Target, archease from Phaeodactylibacter sp.: MYTIEHLSHTADIRLHLRADSREELFQAGFEAMNQIIRPGACQKPCPCVINQSIELNSVDNTTLLIDFLSDVLTLAHEHKAVFCELIFQEMGSNHLRASIGGRPANGFEEDIKAVTYHEADVQQNADGHWETLLIFDI

Starting binder, a nanobody (VHH): EVQLVESGGGLVQAGGSLRLSCAASGFTVSLYLMGWYRQAPGKQRVVVASIFSSGGTFYPDSVKGRFTISRDNAKNTVYLQMNSLKPEDTAVYYCAKGGFGSGGLLHWGQGTQVTVSS

Predicted complex (target, then binder):
């Protein structure tokens, strides 16, 4: 006689991002987060009718990335939306302006609670690519 | 098959105007982020106008107030109206289609040359 209990998976989602440019690294983080929130929603050919603007100042590239993704996550919860369209109007080392387009989502596949600074370190590696770890609390 | 064909470029004097066209096939332009990019000799390709699937438009400060992106969904065509042209606007102009999972923009055409003389 025995009982087997399967415990839930880890309390976070861990990603490694790599890109050819800093802007593309931010794009990759945006796409990865929204794909986790609602897989497949952004692959549907449908207008994104929820439009939002983001303007941020931060102290470095790492903080700028995390603050950007945190704002997108906040907007996703506020509007009950997944965001599929992104354009940067400005992107400096400590400032960005962006516009995002999204569509309604009836519930989220994963309920991301936070974008963490834990282990995030935006660096240009030896081969010239940009990379970081990215950890979401669920 | 996605195809984008830019036209309407040419030589124009400073202060003049041009209208570029991007005829699209293989997809419906109103369902995607569309953009105009330009590349001057020796420089990187940069965005100069975008139109979201919602119809919202965005411009960098260097062209804001002078350039207007629009679309005619019946013709599946995207336009760039360029007014008050300056010599620094001289570039090859590209129409581009955006898409999720592409780094923002997946497809663009062959480009059309715009030359602004002083």
């Amino acid at each position: 006689m025995y009982t087997i209990e399967h415990l839930s998976h880890t309390a976070d989602i861990r990603l490694h991002l790599r890109a050819d440019s800093r802007e593309e690294l931010f794009q990759a983080g945006f796409e990865a987060m929204n794909q986790i929130i609602r897989p497949g929603a952004c692959q549907k050919p449908c207008p994104c009718v929820i439009n939002q603007s983001i303007e941020l100042n931060s102290v470095d590239n790492t903080t700028l990335l995390i603050d950007f993704l945190s704002d997108v996550l906040t907007l996703a919860h506020e509007h009950k939306a997944v965001f599929c369209e992104l354009i940067f109007q400005e992107m400096g080392s400590n400032h960005l302006r962006a516009s995002i387009g999204g569509r309604p989502a009836n519930g989220f596949e994963e309920d991301i609670k936070a974008v963490t600074y834990h282990e995030a370190d935006v660096q240009q590696n030896a081969d010239g690519h940009w990379e970081t770890l990215l950890i979401f609390d669920i | 098959e996605v195809q984008l064909v830019e036209s309407g470029g040419g030589l124009v004097q400073a202060g003049g105007s041009l209208r570029l066209s991007c005829a699209a096939s293989g997809f419906t332009v109103s369902l995607y982020l569309m953009g105009w990019y330009r590349q001057a000799p020796g420089k990187q390709r940069v965005v100069v106008a975008s139109i979201f699937s919602s119809g919202g438009t965005f411009y960098p400060d260097s062209v804001k107030g002078r350039f207007t992106i629009s679309r005619d969904n019946a013709k599946n065509t995207v336009y760039l109206q360029m007014n008050s042209l300056k010599p620094e606007d001289t570039a090859v102009y590209y129409c581009a289609k955006g898409g999720f999972g592409s780094g923002g923009l997946l497809h663009w055409g062959q480009g059309t040359q715009v030359t602004v003389s002083s």

The site combined target strands around N51 and C84 to S99, a loop from P45 to C48, and helical residues including E31 and C42. The binder's CDR1 and CDR2 loops met the target's loop and strands, while CDR3 reached the helical region. Numbering is sequential along each chain and follows no antibody scheme.

Every structure and binding outcome here was predicted computationally, not measured. Each mutant was made from the running best and compared with it.

## Mutant 1: S54->I

Note that S54->I was expected to weaken the complex greatly. In CDR2, S54 had hydrogen-bonded to target N51, which an isoleucine side chain cannot do. That loss is a plausible cause, though the mutant could not be placed reliably on the target. S54 stayed.

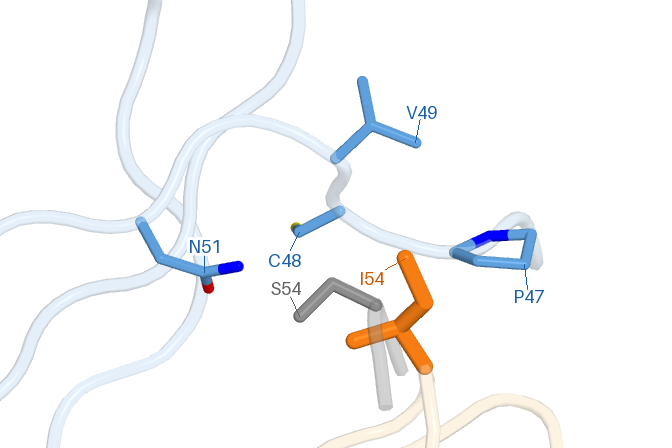
S54->I near target P47, C48, V49 and N51, with the old side chain gray, the new one orange and target residues blue. Here and below, any dashes link polar atoms that lie close in one sampled model; the text counts only contacts that most of the models share.

## Mutant 2: L33->I

The takeaway for L33->I was that predicted binding deteriorated. This CDR1 position kept its backbone hydrogen bond and packing with target E85, and added contact with target I87. The contacts do not explain the decline, although isoleucine branches nearer the backbone and may have fitted less comfortably. Leucine was retained.

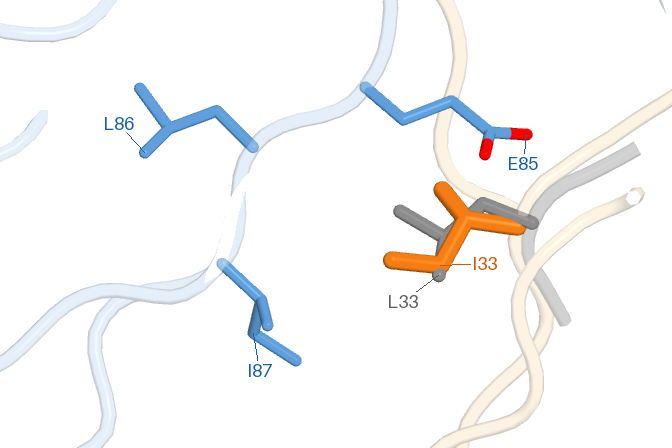
L33->I beside target E85, L86 and I87.

## Mutant 3: F58->D

When F58->D was introduced, the modelled complex was tighter. In CDR2, F58 had simply rested against target Q89. Aspartate kept that contact, adding a salt bridge to target R97 and a hydrogen bond to target S99. A carboxylate apparently suited this polar, positively charged patch better than a nonpolar ring. This mutant became the running best.

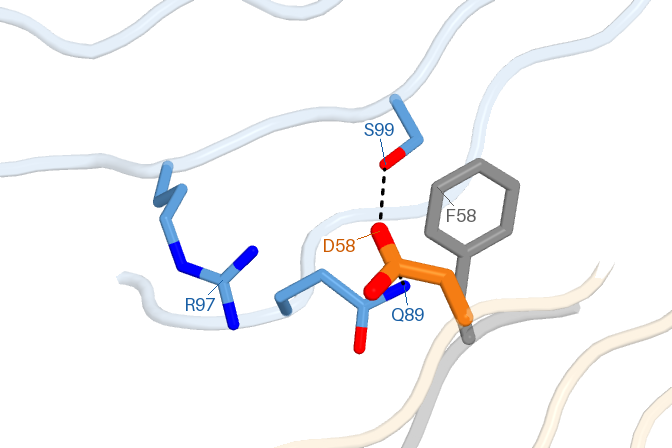
F58->D with target Q89, R97 and S99.

## Mutant 4: L31->F

What L31->F produced was weaker predicted binding. L31, in CDR1, had lain against target P45 and P47, and phenylalanine touched both plus C46. The rigid ring may have been awkward against this loop despite touching more of it. The change was dropped.

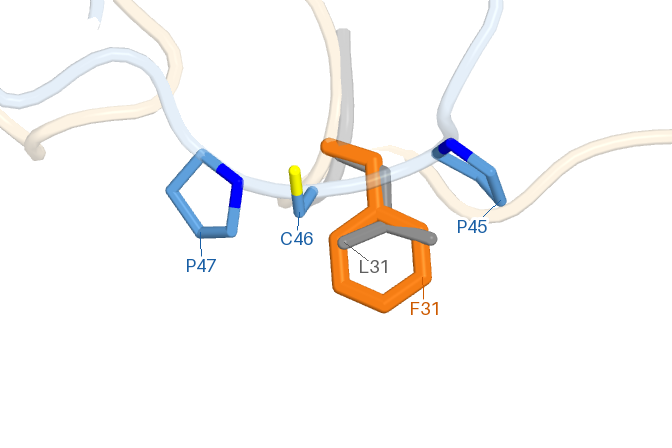
L31->F against target P45, C46 and P47.

## Mutant 5: G104->H

With G104->H, affinity was predicted to decrease. G104, in CDR3, had only grazed target Y2, Q27 and E31, and histidine grazed Q27 alone. Among the shifts elsewhere, binder V47 and F52 lost contact with target I87, while binder L33 gained it. The added bulk may have disturbed the fit indirectly, and glycine stayed.

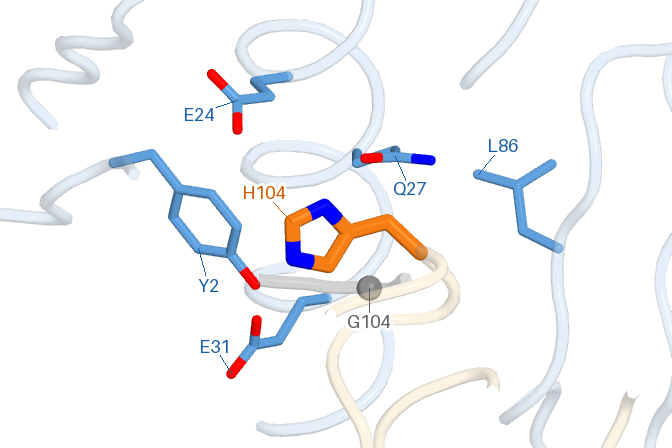
G104->H with target Y2, E24, Q27, E31 and L86.

## Mutant 6: G101->V

Note that G101->V was expected to weaken the complex. The backbone of binder G101, in CDR3, had hydrogen-bonded to target E31. Valine lost that bond and leaned on target Q43, while binder F100 lost contact with target N34. The new packing probably did not repay the lost bond, and the change was set aside.

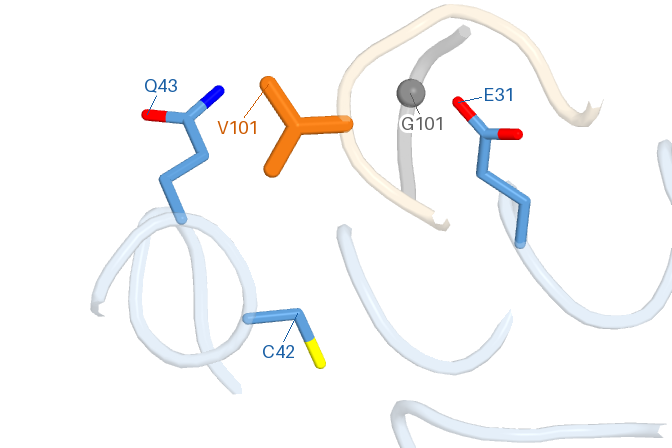
G101->V near target E31, C42 and Q43.

## Mutant 7: G98->A

For G98->A, the takeaway was that predicted binding improved. G98, in CDR3, had made no consistent target contact, whereas alanine's methyl group met target E85. Binder L31 gained a backbone-to-backbone hydrogen bond with target C48, and binder L33 reached target I87. Binder F52 left target E85 and I87 and picked up N51.

The methyl may have filled a small gap or steadied the loop. This mutant, carrying D58 and A98, became the running best.

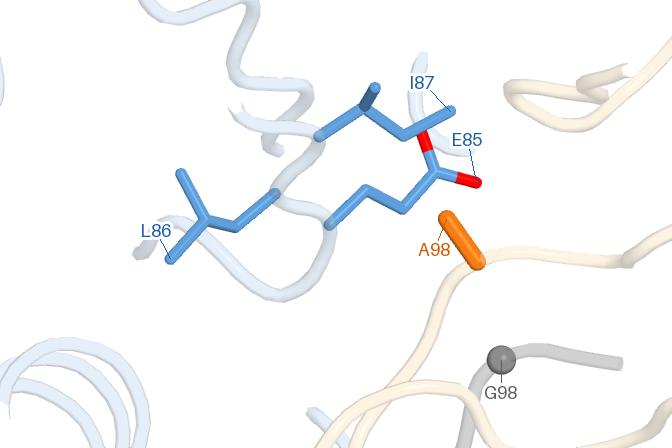
G98->A beside target E85, L86 and I87.

## Mutant 8: G35->E

When G35->E was introduced, the complex was predicted to be far weaker. G35, in CDR1, had just brushed target I87, and the mutant had no dependable binding orientation. A long, charged side chain probably lacked room near that hydrophobic residue. G35 was kept.

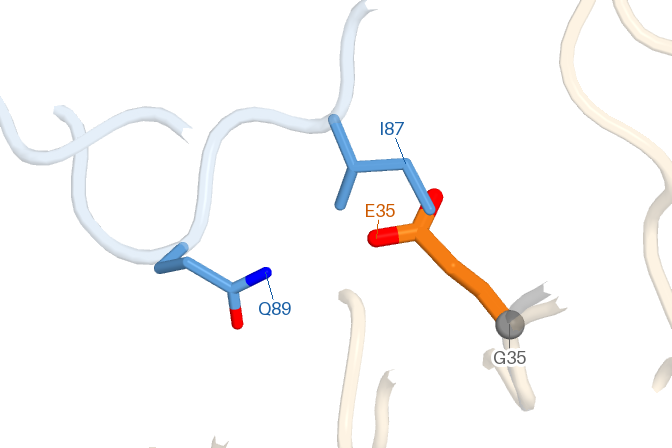
G35->E laid onto the earlier design's pose, with target I87 and Q89.

## Mutant 9: G101->I

What G101->I produced was essentially unaltered predicted binding. Binder G101 now had no stable target contact, and isoleucine only skimmed target E31. Valine had been tried when this glycine still hydrogen-bonded to target E31, so there may have been less to lose this time. The running best was unchanged.

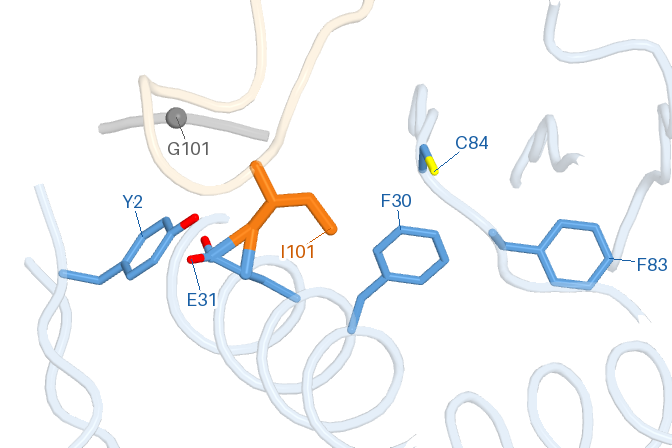
G101->I with target Y2, F30, E31, F83 and C84.

## Mutant 10: G99->D

With G99->D, affinity was expected to fall. G99, in CDR3, had lightly touched target C84 and E85, while aspartate only brushed target E31. Binder A98 lost its packing against target E85, and binder L31 its backbone bond to target C48. Charge repulsion from the glutamates or reduced loop flexibility could account for this. Glycine remained.

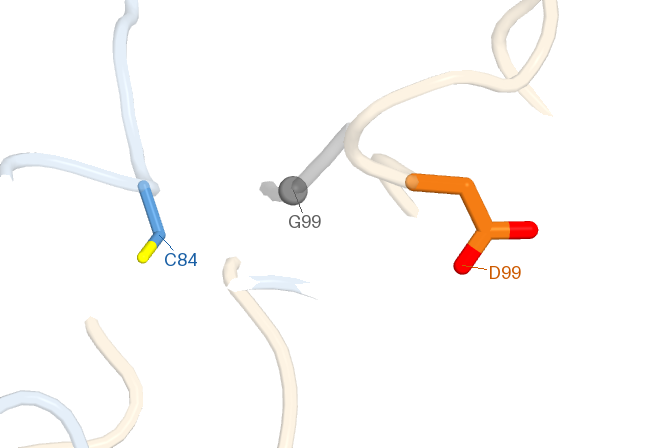
G99->D near target C84.

## Mutant 11: G104->L

Note that G104->L was expected to weaken the complex severely. Glycine had made glancing contact with target Y2, leucine found no lasting partner, and binder F100 lost contact with target Q35. These small differences do not explain so large a drop. Together with the histidine result, it suggests that CDR3 needed glycine's small size or flexibility here, and G104 stayed.

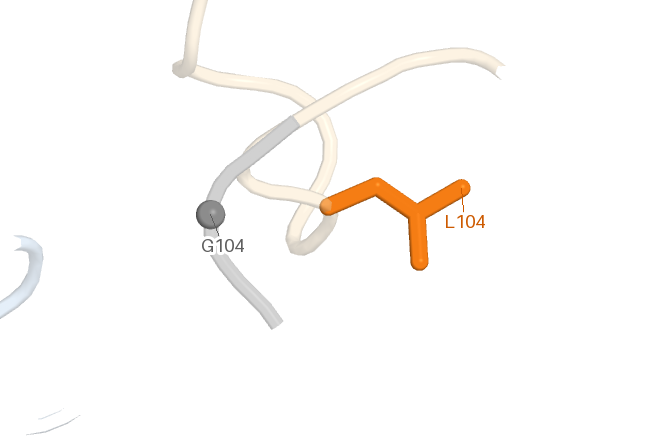
G104->L with the old binder laid onto the new pose and no target residue close enough to draw.

## Mutant 12: D58->Y

The takeaway for D58->Y was that predicted binding deteriorated sharply. Aspartate had touched target Q89 and formed a salt bridge with R97, whereas tyrosine lay against target I87 and S99. The binder shifted, and its L31 lost the backbone bond to target C48. Aromatic packing apparently could not replace the charge pair, so D58 remained.

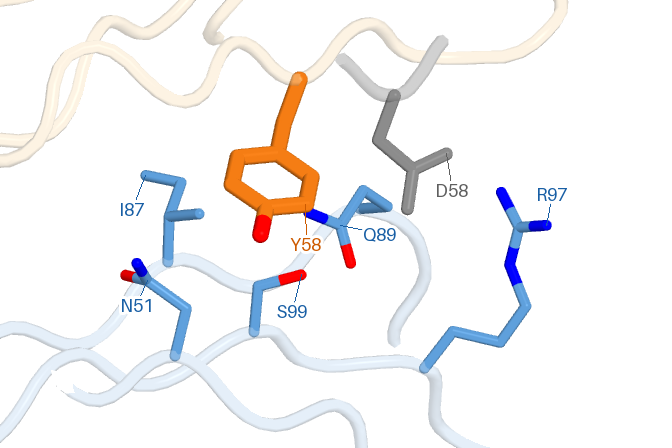
D58->Y with target N51, I87, Q89, R97 and S99.

## Mutant 13: D58->F

When D58->F restored the starting residue, the modelled complex was far weaker. Phenylalanine kept contact with target Q89 but lost the salt bridge to R97. Again the binder shifted and lost its L31 bond to target C48. Both aromatic replacements thus pointed to the value of aspartate's charge, and D58 was kept.

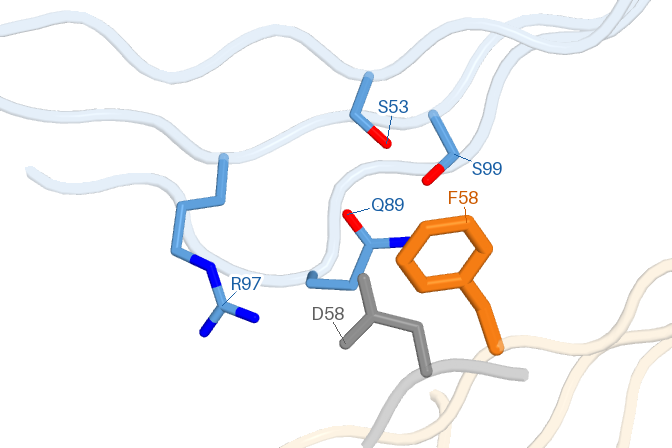
D58->F with target S53, Q89, R97 and S99.

## Mutant 14: F100->L

What F100->L produced was weaker computed binding. In CDR3, F100 had nestled among target F30, E31, Q35, C42 and C84. Leucine instead met target Q43, K44 and P45 as the binder moved. A broad, flat ring probably filled the original hollow better than a smaller, branched side chain could. F100 was retained.

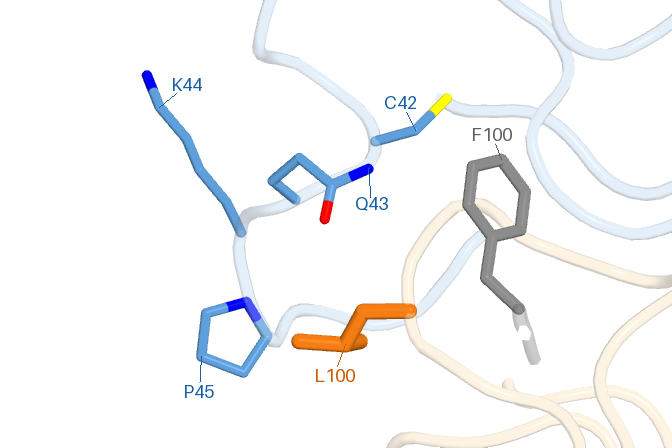
F100->L with the old binder laid onto the new pose, showing target C42, Q43, K44 and P45.

## Mutant 15: A98->R

With A98->R, affinity was predicted to decrease. Alanine had sat against target E85, while arginine reached target Q27 and formed a salt bridge with E24. Binder L31 lost its bond to target C48, and binder L33 and V47 lost contact with target I87 and Q89, respectively. Accommodating the long side chain seemingly cost more than the salt bridge returned. A98 stayed.

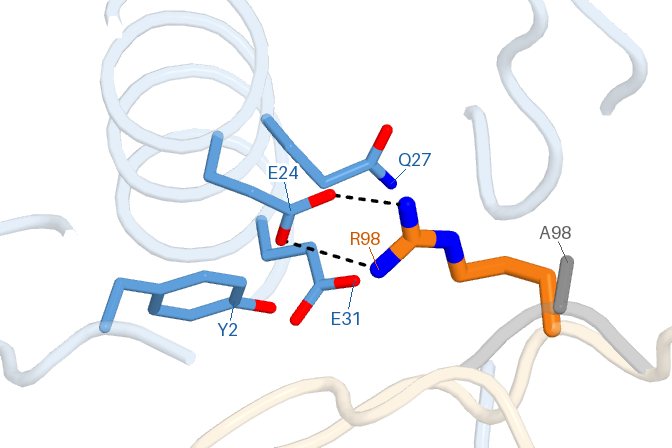
A98->R with the old binder laid onto the new pose, showing target Y2, E24, Q27 and E31.

## Mutant 16: F52->N

Note that F52->N was expected to strengthen the complex. In CDR2, F52 had contacted target N51 and S99, and asparagine kept only N51. That alone does not explain the gain, though a smaller, polar residue may have let its neighbours settle against the strands. This mutant became the running best.

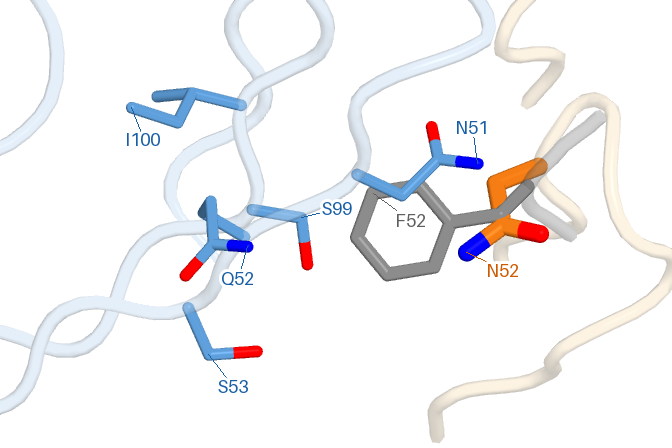
F52->N with target N51, Q52, S53, S99 and I100.

## The overall best and what the target wants

The overall best combined F52->N, F58->D and G98->A. It was predicted to bind far better than the start, with a confidently modelled interface.

Its sequence: EVQLVESGGGLVQAGGSLRLSCAASGFTVSLYLMGWYRQAPGKQRVVVASINSSGGTDYPDSVKGRFTISRDNAKNTVYLQMNSLKPEDTAVYYCAKAGFGSGGLLHWGQGTQVTVSS

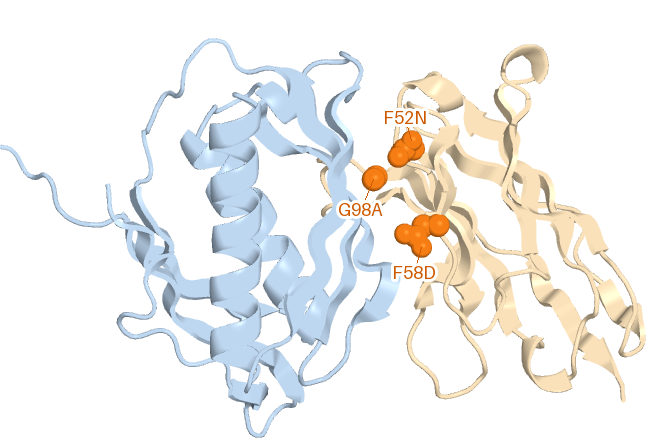
The whole final complex, with the target pale blue, the binder pale orange and side chains that differ from the start as orange spheres.

In CDR2, the predictions favored compact, polar side chains: aspartate at 58 to pair with target R97, asparagine at 52, and serine at 54 to hydrogen-bond with target N51. Binder S50 also bonded to target Q89, and binder S53 to target C48 and N51, though neither serine was varied.

Elsewhere they favored well-fitted nonpolar groups: leucine at 31 against target P47, leucine at 33 against target E85 and I87, alanine at 98 against target E85, and phenylalanine at 100 between the target's helical region and C84. Binder V47 and L105 added packing but went untested.

The predictions argued against aromatic rings at binder positions 31 and 58, isoleucine at 33 or 54, arginine at 98 and leucine at 100. They also favored keeping glycine at 35, 99 and 104, where every larger replacement tried lowered predicted affinity even though the glycines hardly met the target.